# Editing a nanobody against ribosomal protein bS6

A tryptophan, with its broad aromatic ring, sits on a beta strand of our target, small ribosomal subunit protein bS6 from a Nitrospinota bacterium. The structures and binding effects described here may be plausible, but all are computed predictions, not measurements.

Target: MPKYECVYIVEPEKTEDQVVQITNDLKAFVEKEGGTVEHIEQWGKKKNAYTIGKSRYGYYTLMHYTVTGPTVAKIERNLNLNESVLKFITVNHNPQTLLRPSSEVPSTYGNKEGGGGRY

Starting nanobody: QVQLVESGGGLVQAGGSLRLSCAASGFTDGLNIMHWYRQAPGKEREWVAAILVDGDPSHYADSVKGRFTISRDNAKNTVYLQMNSLKPEDTAVYYCNVLRFSGGTGAGSYWGQGTQVTVSA

Folding the sequences together gives this model.
């Protein structure tokens, strides 16, 4: 079963408890869909290289999970529907995988910018 | 285009040290997260360490905490992995990875070719 890395960014106005809850909810969703969450890193509030939404800051979370390819689209839809999530990216965890922009992962969301933030 | 060039691997006795380098270009804009991963023979790839180019310092897998240090030199666009107190279990191909959210090169995951580290008993 393929392994994936997902990094997502939560708006800076959330509390740390709310950020943890978002992560726990995503983990529960992955598990409900038959996947396994193998690693979570809560990197905390970081300065973005550019403004996302209204802020140059966001809460960064890294998650490693094992799911089937079609399940990745469901996970990305879950993130896309979460208004607290400013941006996310999912990539394969295999060094033999060709370099892929996020648009190559099946998703209705190529890049979520919350509130219309850019670059 | 993002390009990653790894170096510094080799053969070392247990207890020894090595310093890996990953020279990167094309990541000066957008969100960039630099990782080290490793893959031992017959094992699946595992994450080792991460550093944000513009953010706070490093994060480590439990298996390497206290022994490995990730650092960067932004003037050289180079990330280092200092590996101390090496164990035979650290034997693997070490890969540099950049995760970009957006920017001039586009979003995605970019990998180097890997550098072999072999720790003899």
């Amino acid at each position: 079963m393929p392994k994936y890395e997902c990094v997502y960014i939560v708006e800076p106005e959330k509390t740390e408890d709310q950020v943890v809850q978002i992560t726990n909810d995503l983990k529960a969703f992955v598990e409900k869909e038959g996947g396994t969450v193998e690693h979570i890193e809560q990197w905390g509030k970081k300065k973005n290289a550019y403004t996302i939404g209204k802020s140059r800051y966001g809460y960064y979370t890294l998650m490693h999970y094992t799911v089937t390819g079609p399940t990745v689209a469901k996970i990305e839809r879950n993130l896309n529907l979460n208004e607290s999530v400013l941006k996310f990216i999912t990539v394969n965890h295999n060094p033999q995988t060709l370099l892929r922009p996020s648009s190559e992962v099946p998703s209705t969301y190529g890049n979520k910018e919350g509130g219309g933030g850019r670059y | 285009q993002v390009q990653l060039v790894e170096s510094g691997g080799g053969l070392v006795q247990a207890g020894g040290s090595l310093r890996l380098s990953c020279a990167a270009s094309g990541f000066t804009d957008g969100l960039n997260i630099m990782h080290w991963y490793r893959q031992a023979p017959g094992k699946e790839r595992e994450w080792v360490a991460a550093i944000l180019v513009d953010g706070d310092p490093s994060h480590y897998a439990d298996s390497v905490k206290g022994r490995f240090t990730i650092s960067r030199d932004n003037a050289k666009n180079t990330v280092y992995l200092q590996m101390n107190s090496l164990k035979p279990e650290d034997t693997a191909v070490y890969y540099c990875n950049v995760l970009r959210f957006s920017g001039g090169t586009g979003a995605g995951s970019y990998w180097g070719q890997g550098t072999q580290v072999t720790v003899s008993a």

Numbering is sequential along each chain, with no antibody scheme. Every edit is in the binder, and each variant is built on and compared with the best design so far.

## 1. Positions 33 and 101

Binder Ile33 (CDR1) touches target Val7 and Trp43, while Phe101 (CDR3) lies against target Val7, Ile9 and Lys87 through Ile89. Does predicted binding rise after p.Ile33Asp + p.Phe101Tyr?

No, it falls, and no reliable pose emerges. Both edits bring polar groups to largely greasy surfaces, so either could be responsible.

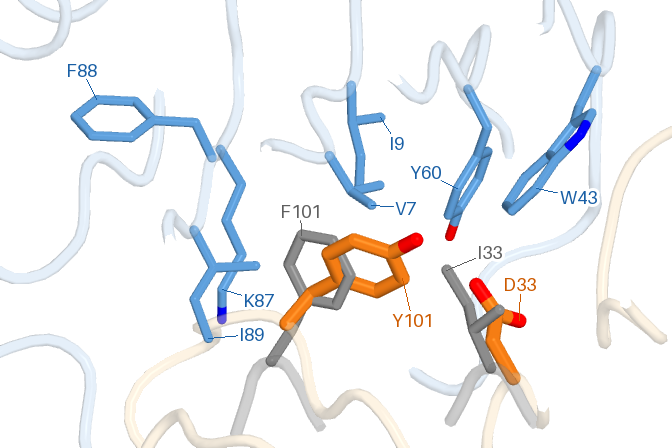
Here p.Ile33Asp + p.Phe101Tyr is overlaid on the earlier pose near Val7, Trp43 and Ile89, with old side chains gray, new ones orange and target residues blue. Here and below, any dashes link polar atoms that lie close in one sampled model; the text goes by what most predictions agree on, which may be fewer bonds.

## 2. Positions 31 and 101

Binder Leu31 (CDR1) rests on target Asn48, Ala49 and Tyr50, and Phe101 covers the patch around target Ile89. What is the net effect of p.Leu31Glu + p.Phe101Ala?

A net loss in predicted binding, with placement uncertain. Giving up two hydrophobic side chains probably sacrifices packing.

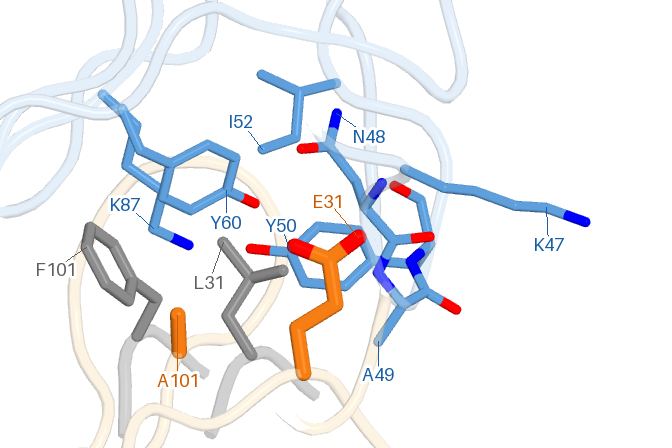
The p.Leu31Glu + p.Phe101Ala variant is overlaid on the earlier pose near target Ala49, Tyr50 and Lys87.

## 3. Positions 52 and 57

In CDR2, Leu52 touches target Lys46, while Pro57 has no lasting contact. Which way does affinity move with p.Leu52Phe + p.Pro57Ser?

Upward, in the prediction, and both edits are kept. The pose shifts: Phe52 reaches target Trp43, Lys46 and Tyr60, and Ser57 hydrogen-bonds to that lysine. Aromatic packing, the new bond or both may help.

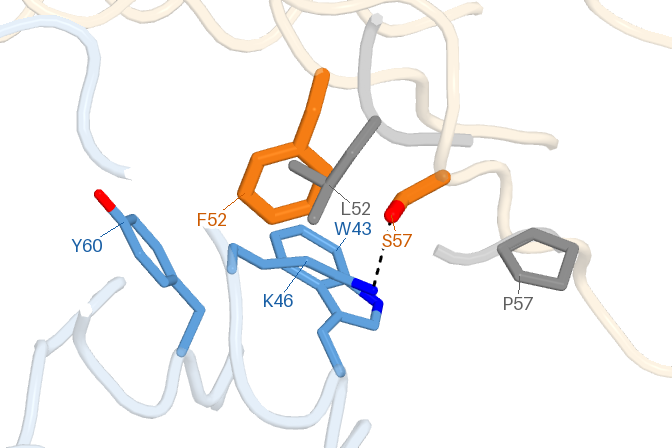
The p.Leu52Phe + p.Pro57Ser edits appear beside target Trp43, Lys46 and Tyr60.

## 4. Positions 31 and 33

Binder Leu31 now meets target Asn48, Ala49 and Tyr60, and Ile33 meets target Trp43 and Tyr60. Is p.Leu31Arg + p.Ile33Trp expected to keep, gain or lose binding?

It is likely to lose a great deal, and has no dependable pose. Added charge or bulk may disrupt these hydrophobic contacts.

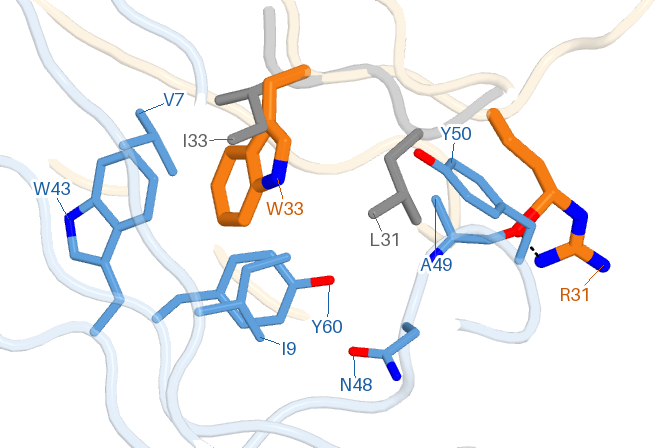
The p.Leu31Arg + p.Ile33Trp edits are shown with target Trp43, Ala49 and Tyr60.

## 5. Position 35

Binder His35 (CDR1) hydrogen-bonds to target Glu5. Briefly, what does p.His35Arg do to predicted binding?

It impairs it. Arg35 forms a salt bridge with Glu5, but the pose moves, and framework Tyr37 and Trp47 lose packing against target histidines. Accommodating the longer side chain may cost more than the bridge repays.

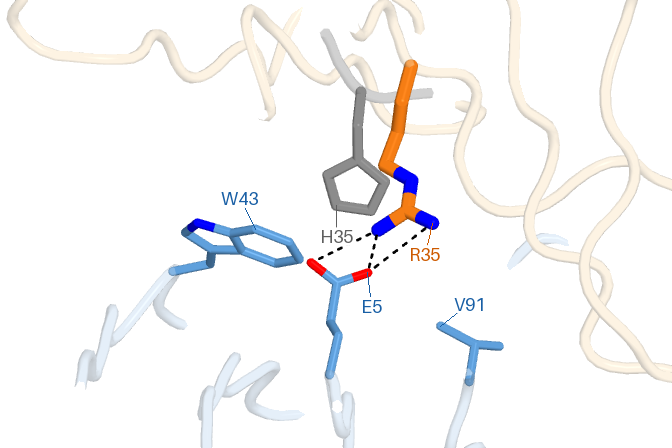
The p.His35Arg edit appears near target Glu5, Trp43 and Val91.

## 6. Positions 52 and 103

Binder Phe52 nestles against target Trp43, Lys46 and Tyr60, while Gly103 (CDR3) grazes target Tyr50 and Lys87. Does modelled binding rise after p.Phe52Glu + p.Gly103Leu?

No, it falls sharply, leaving no trustworthy pose. Trading a ring for a carboxylate among aromatics is a plausible cause, though the leucine may contribute.

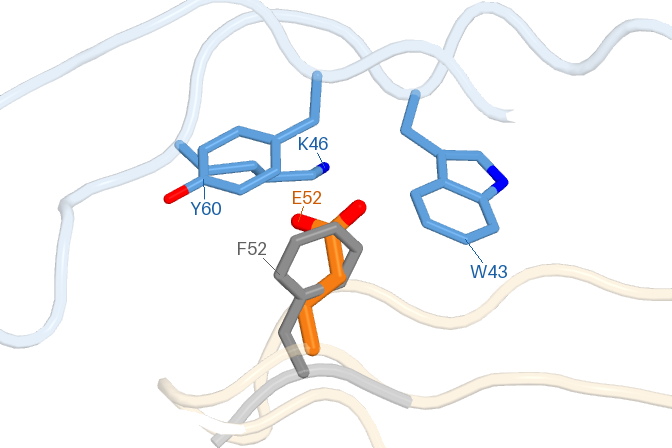
The p.Phe52Glu edit is overlaid on the earlier pose beside target Trp43, Lys46 and Tyr60.

## 7. Position 101

Binder Phe101 contacts target Val7 and Lys87 through Ile89. What is the net effect of p.Phe101Met?

A net gain in predicted binding, so the edit stays. In a shifted pose, Met101 packs against target Val7, Ile9, Phe88 and Ile89, and its backbone hydrogen-bonds to Lys87. A flexible hydrophobic chain probably fits this patch better than a rigid ring.

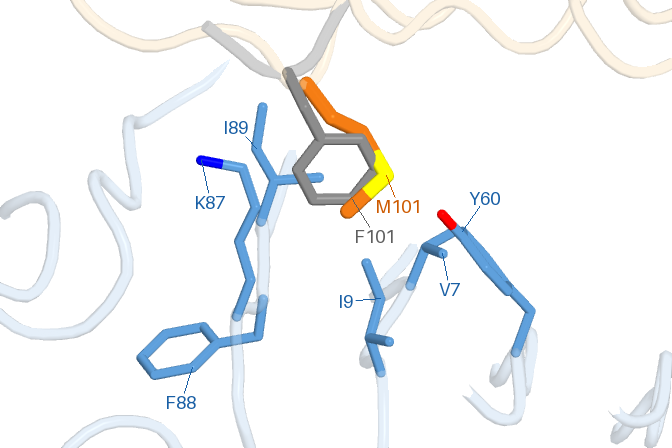
The p.Phe101Met edit is shown with target Val7, Ile9, Phe88 and Ile89.

## 8. Positions 54 and 103

Binder Asp54 (CDR2) only brushes target Lys47, as Gly103 does target Lys87. Which way does affinity move with p.Asp54Glu + p.Gly103Arg?

Upward, as computed, and both edits carry forward. Glu54 packs against target Ala49, and Arg103 forms a salt bridge with target Glu113. Longer reach may help at either position.

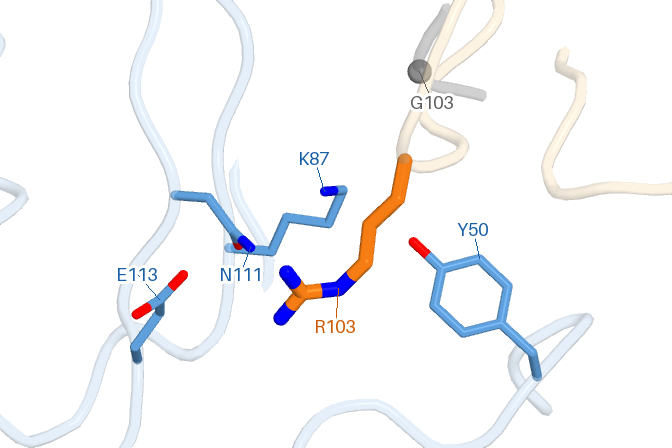
The p.Gly103Arg edit appears near target Tyr50, Lys87 and Glu113.

## 9. Position 105

Binder Thr105 (CDR3) has no persistent target contact. Should p.Thr105Gly keep, gain or lose binding?

It is predicted to lose binding. Gly105 also makes no steady contact, but Met101 leaves target Val7 and Ile9, and the Arg103 salt bridge disappears. Glycine may loosen the loop.

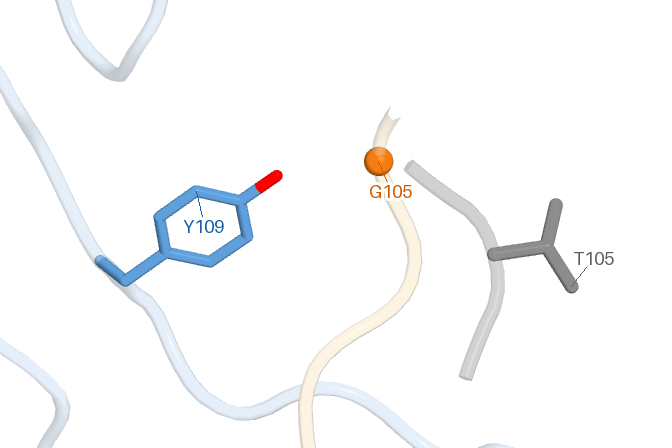
The p.Thr105Gly edit is shown near target Tyr109, with the old binder overlaid on the new pose.

## 10. Position 107

Binder Ala107 (CDR3) skims target Ile89 and Tyr109. Briefly, how does p.Ala107Gly affect binding?

It has essentially no predicted effect, so alanine stays. Gly107 remains peripheral. New loop backbone bonds to target Lys87 and Glu113 may offset losses that include the Arg103 salt bridge.

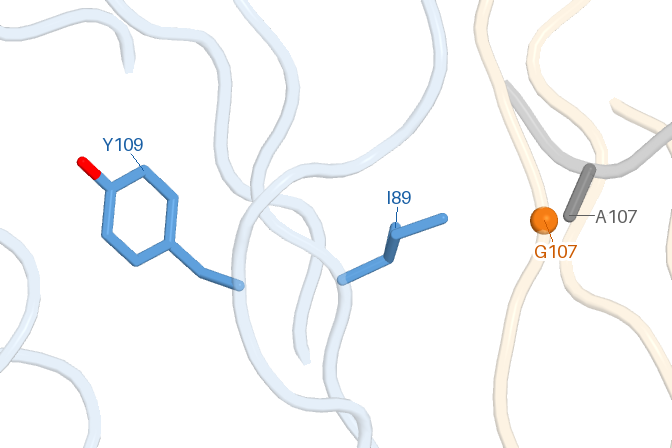
The p.Ala107Gly edit appears beside target Ile89 and Tyr109.

## 11. Positions 109 and 110

In CDR3, Ser109 touches target Val91, and Tyr110 rests on target Ser102 and Ser103. Does predicted binding rise after p.Ser109Arg + p.Tyr110Arg?

No, it drops steeply. Arg109 pairs with target Glu5 and Arg110 meets target Pro101, but the pose changes, costing the Arg103 bridge and some framework packing. Adjacent long, charged chains may be hard to accommodate.

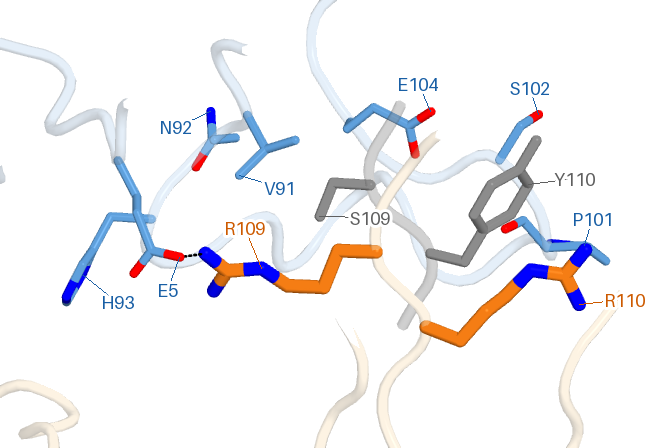
The p.Ser109Arg + p.Tyr110Arg edits are shown with target Glu5, Val91 and Pro101.

## 12. Positions 35 and 59

Binder His35 and His59 (CDR2) now both lean on target Trp43, and His59 also packs against and hydrogen-bonds to target Lys46. What is the net effect of p.His35Leu + p.His59Phe?

A large net loss in predicted binding. The pose shifts, Leu35 scarcely reaches Trp43, and Phe59 keeps the packing without the hydrogen bond. Histidine's compact, polar ring may matter at either position.

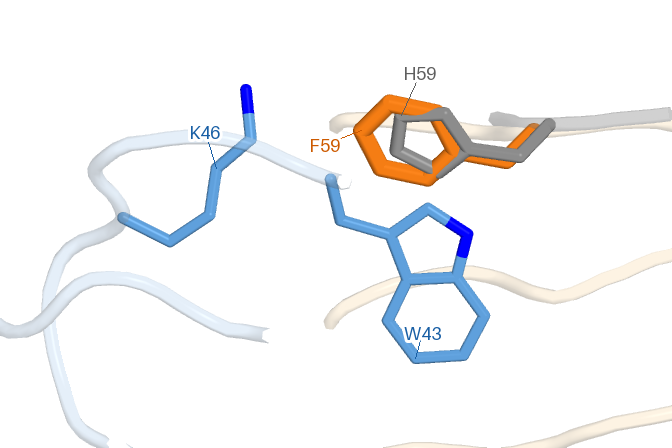
The p.His59Phe edit appears beside target Trp43 and Lys46.

## 13. Position 56

Binder Asp56 (CDR2) no longer has a stable target contact. Which way does affinity move with p.Asp56Gly?

Upward, by prediction, and the edit is retained. Gly56 has no stable contact either, though framework Arg45 gains a hydrogen bond to the backbone of target His93. The contacts explain little; glycine may ease the CDR2 turn.

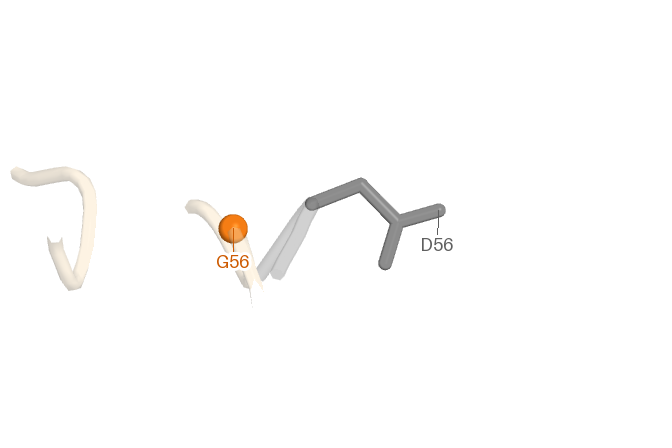
The p.Asp56Gly edit is shown, with no target residue close enough to draw.

## 14. Position 106

Binder Gly106 (CDR3) makes no regular contact with the target. Is p.Gly106Pro expected to keep, gain or lose binding?

It is likely to lose binding. Pro106 finds no partner, and framework Glu44 gains packing on target Lys3, so contacts do not explain the decline. Proline may restrict the loop unfavorably.

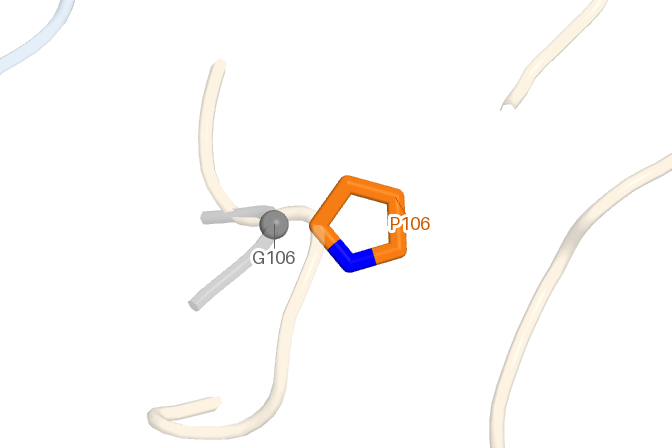
The p.Gly106Pro edit is shown, with no target residue within drawing range.

## 15. Position 108

Binder Gly108 (CDR3) lightly touches target Ile89, Val91 and Ser107. Briefly, what does p.Gly108Arg do to modelled binding?

It impairs it severely. Arg108 makes only glancing contacts, while binder Ser57 and His59 lose packing on target Lys46, and Met101 on target Val7. There may be little room for a large side chain.

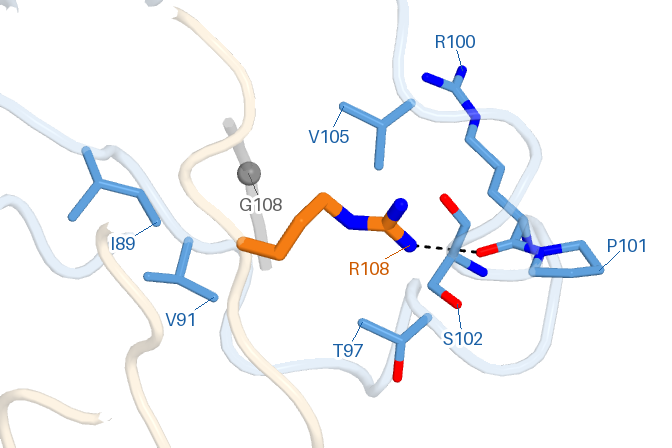
The p.Gly108Arg edit appears near target Ile89, Val91, Ser102 and Val105.

## 16. Position 104

Binder Gly104 (CDR3) has no consistent target partner. Does predicted binding rise after p.Gly104Ser?

No, it falls a long way. Ser104 also lacks a partner, but the pose moves, and Met101 loses its packing on target Val7 and its backbone bond to Lys87. The loop may need a backbone shape that glycine adopts most easily.

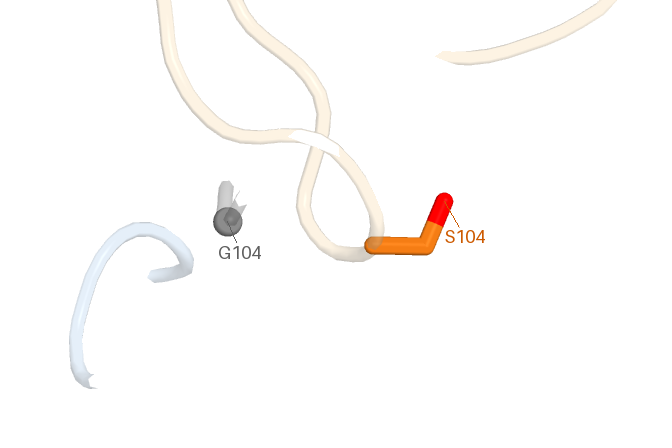
The p.Gly104Ser edit is shown with the old binder overlaid on the new pose and no target residue nearby.

## 17. Position 102

Binder Ser102 (CDR3) just grazes target Tyr50. What is the net effect of p.Ser102Pro?

A net gain in predicted binding, and the edit is kept. The Pro102 backbone hydrogen-bonds to target Tyr50 and Lys87, while Met101 gives up its bond to that lysine. Proline may hold the loop in a suitable shape.

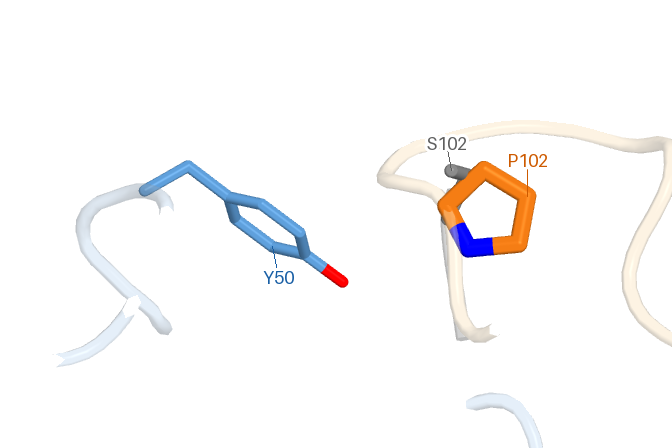
The p.Ser102Pro edit appears beside target Tyr50.

## What this target wants

The best design overall carries p.Leu52Phe + p.Asp54Glu + p.Asp56Gly + p.Pro57Ser + p.Phe101Met + p.Ser102Pro + p.Gly103Arg. It is predicted to bind far better than the start, with a confidently modelled interface.

Final nanobody: QVQLVESGGGLVQAGGSLRLSCAASGFTDGLNIMHWYRQAPGKEREWVAAIFVEGGSSHYADSVKGRFTISRDNAKNTVYLQMNSLKPEDTAVYYCNVLRMPRGTGAGSYWGQGTQVTVSA

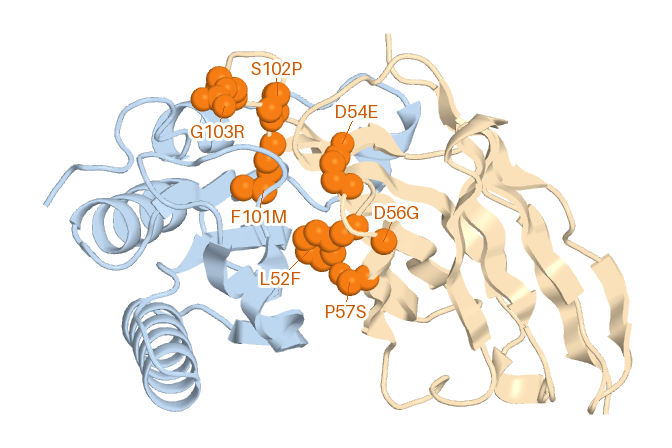
The final complex shows the target in pale blue, the binder in pale orange and changed side chains as orange spheres.

The predictions favor covering two hydrophobic patches. Around target Trp43 and Tyr60, the binder uses aliphatic Leu31 and Ile33, aromatic Trp47 and Phe52, and compact His35. Over target Val7, Ile89 and Val91, it uses Leu99 and flexible Met101.

Polar partners complete the modelled interface. Binder Ser57 and His59 hydrogen-bond to target Lys46, and Tyr37 to target Glu5 and His64. Binder Glu44 pairs with target Lys3, and Arg103 with target Glu113, although that bridge's own contribution is uncertain.

Loop shape appears to matter too: the predictions favor glycine at binder positions 56, 104, 106 and 108, proline at 102 and threonine at 105. They argue against putting charges on the hydrophobic patches, adding bulk at 108, or gaining a salt bridge to target Glu5 at the expense of surrounding packing.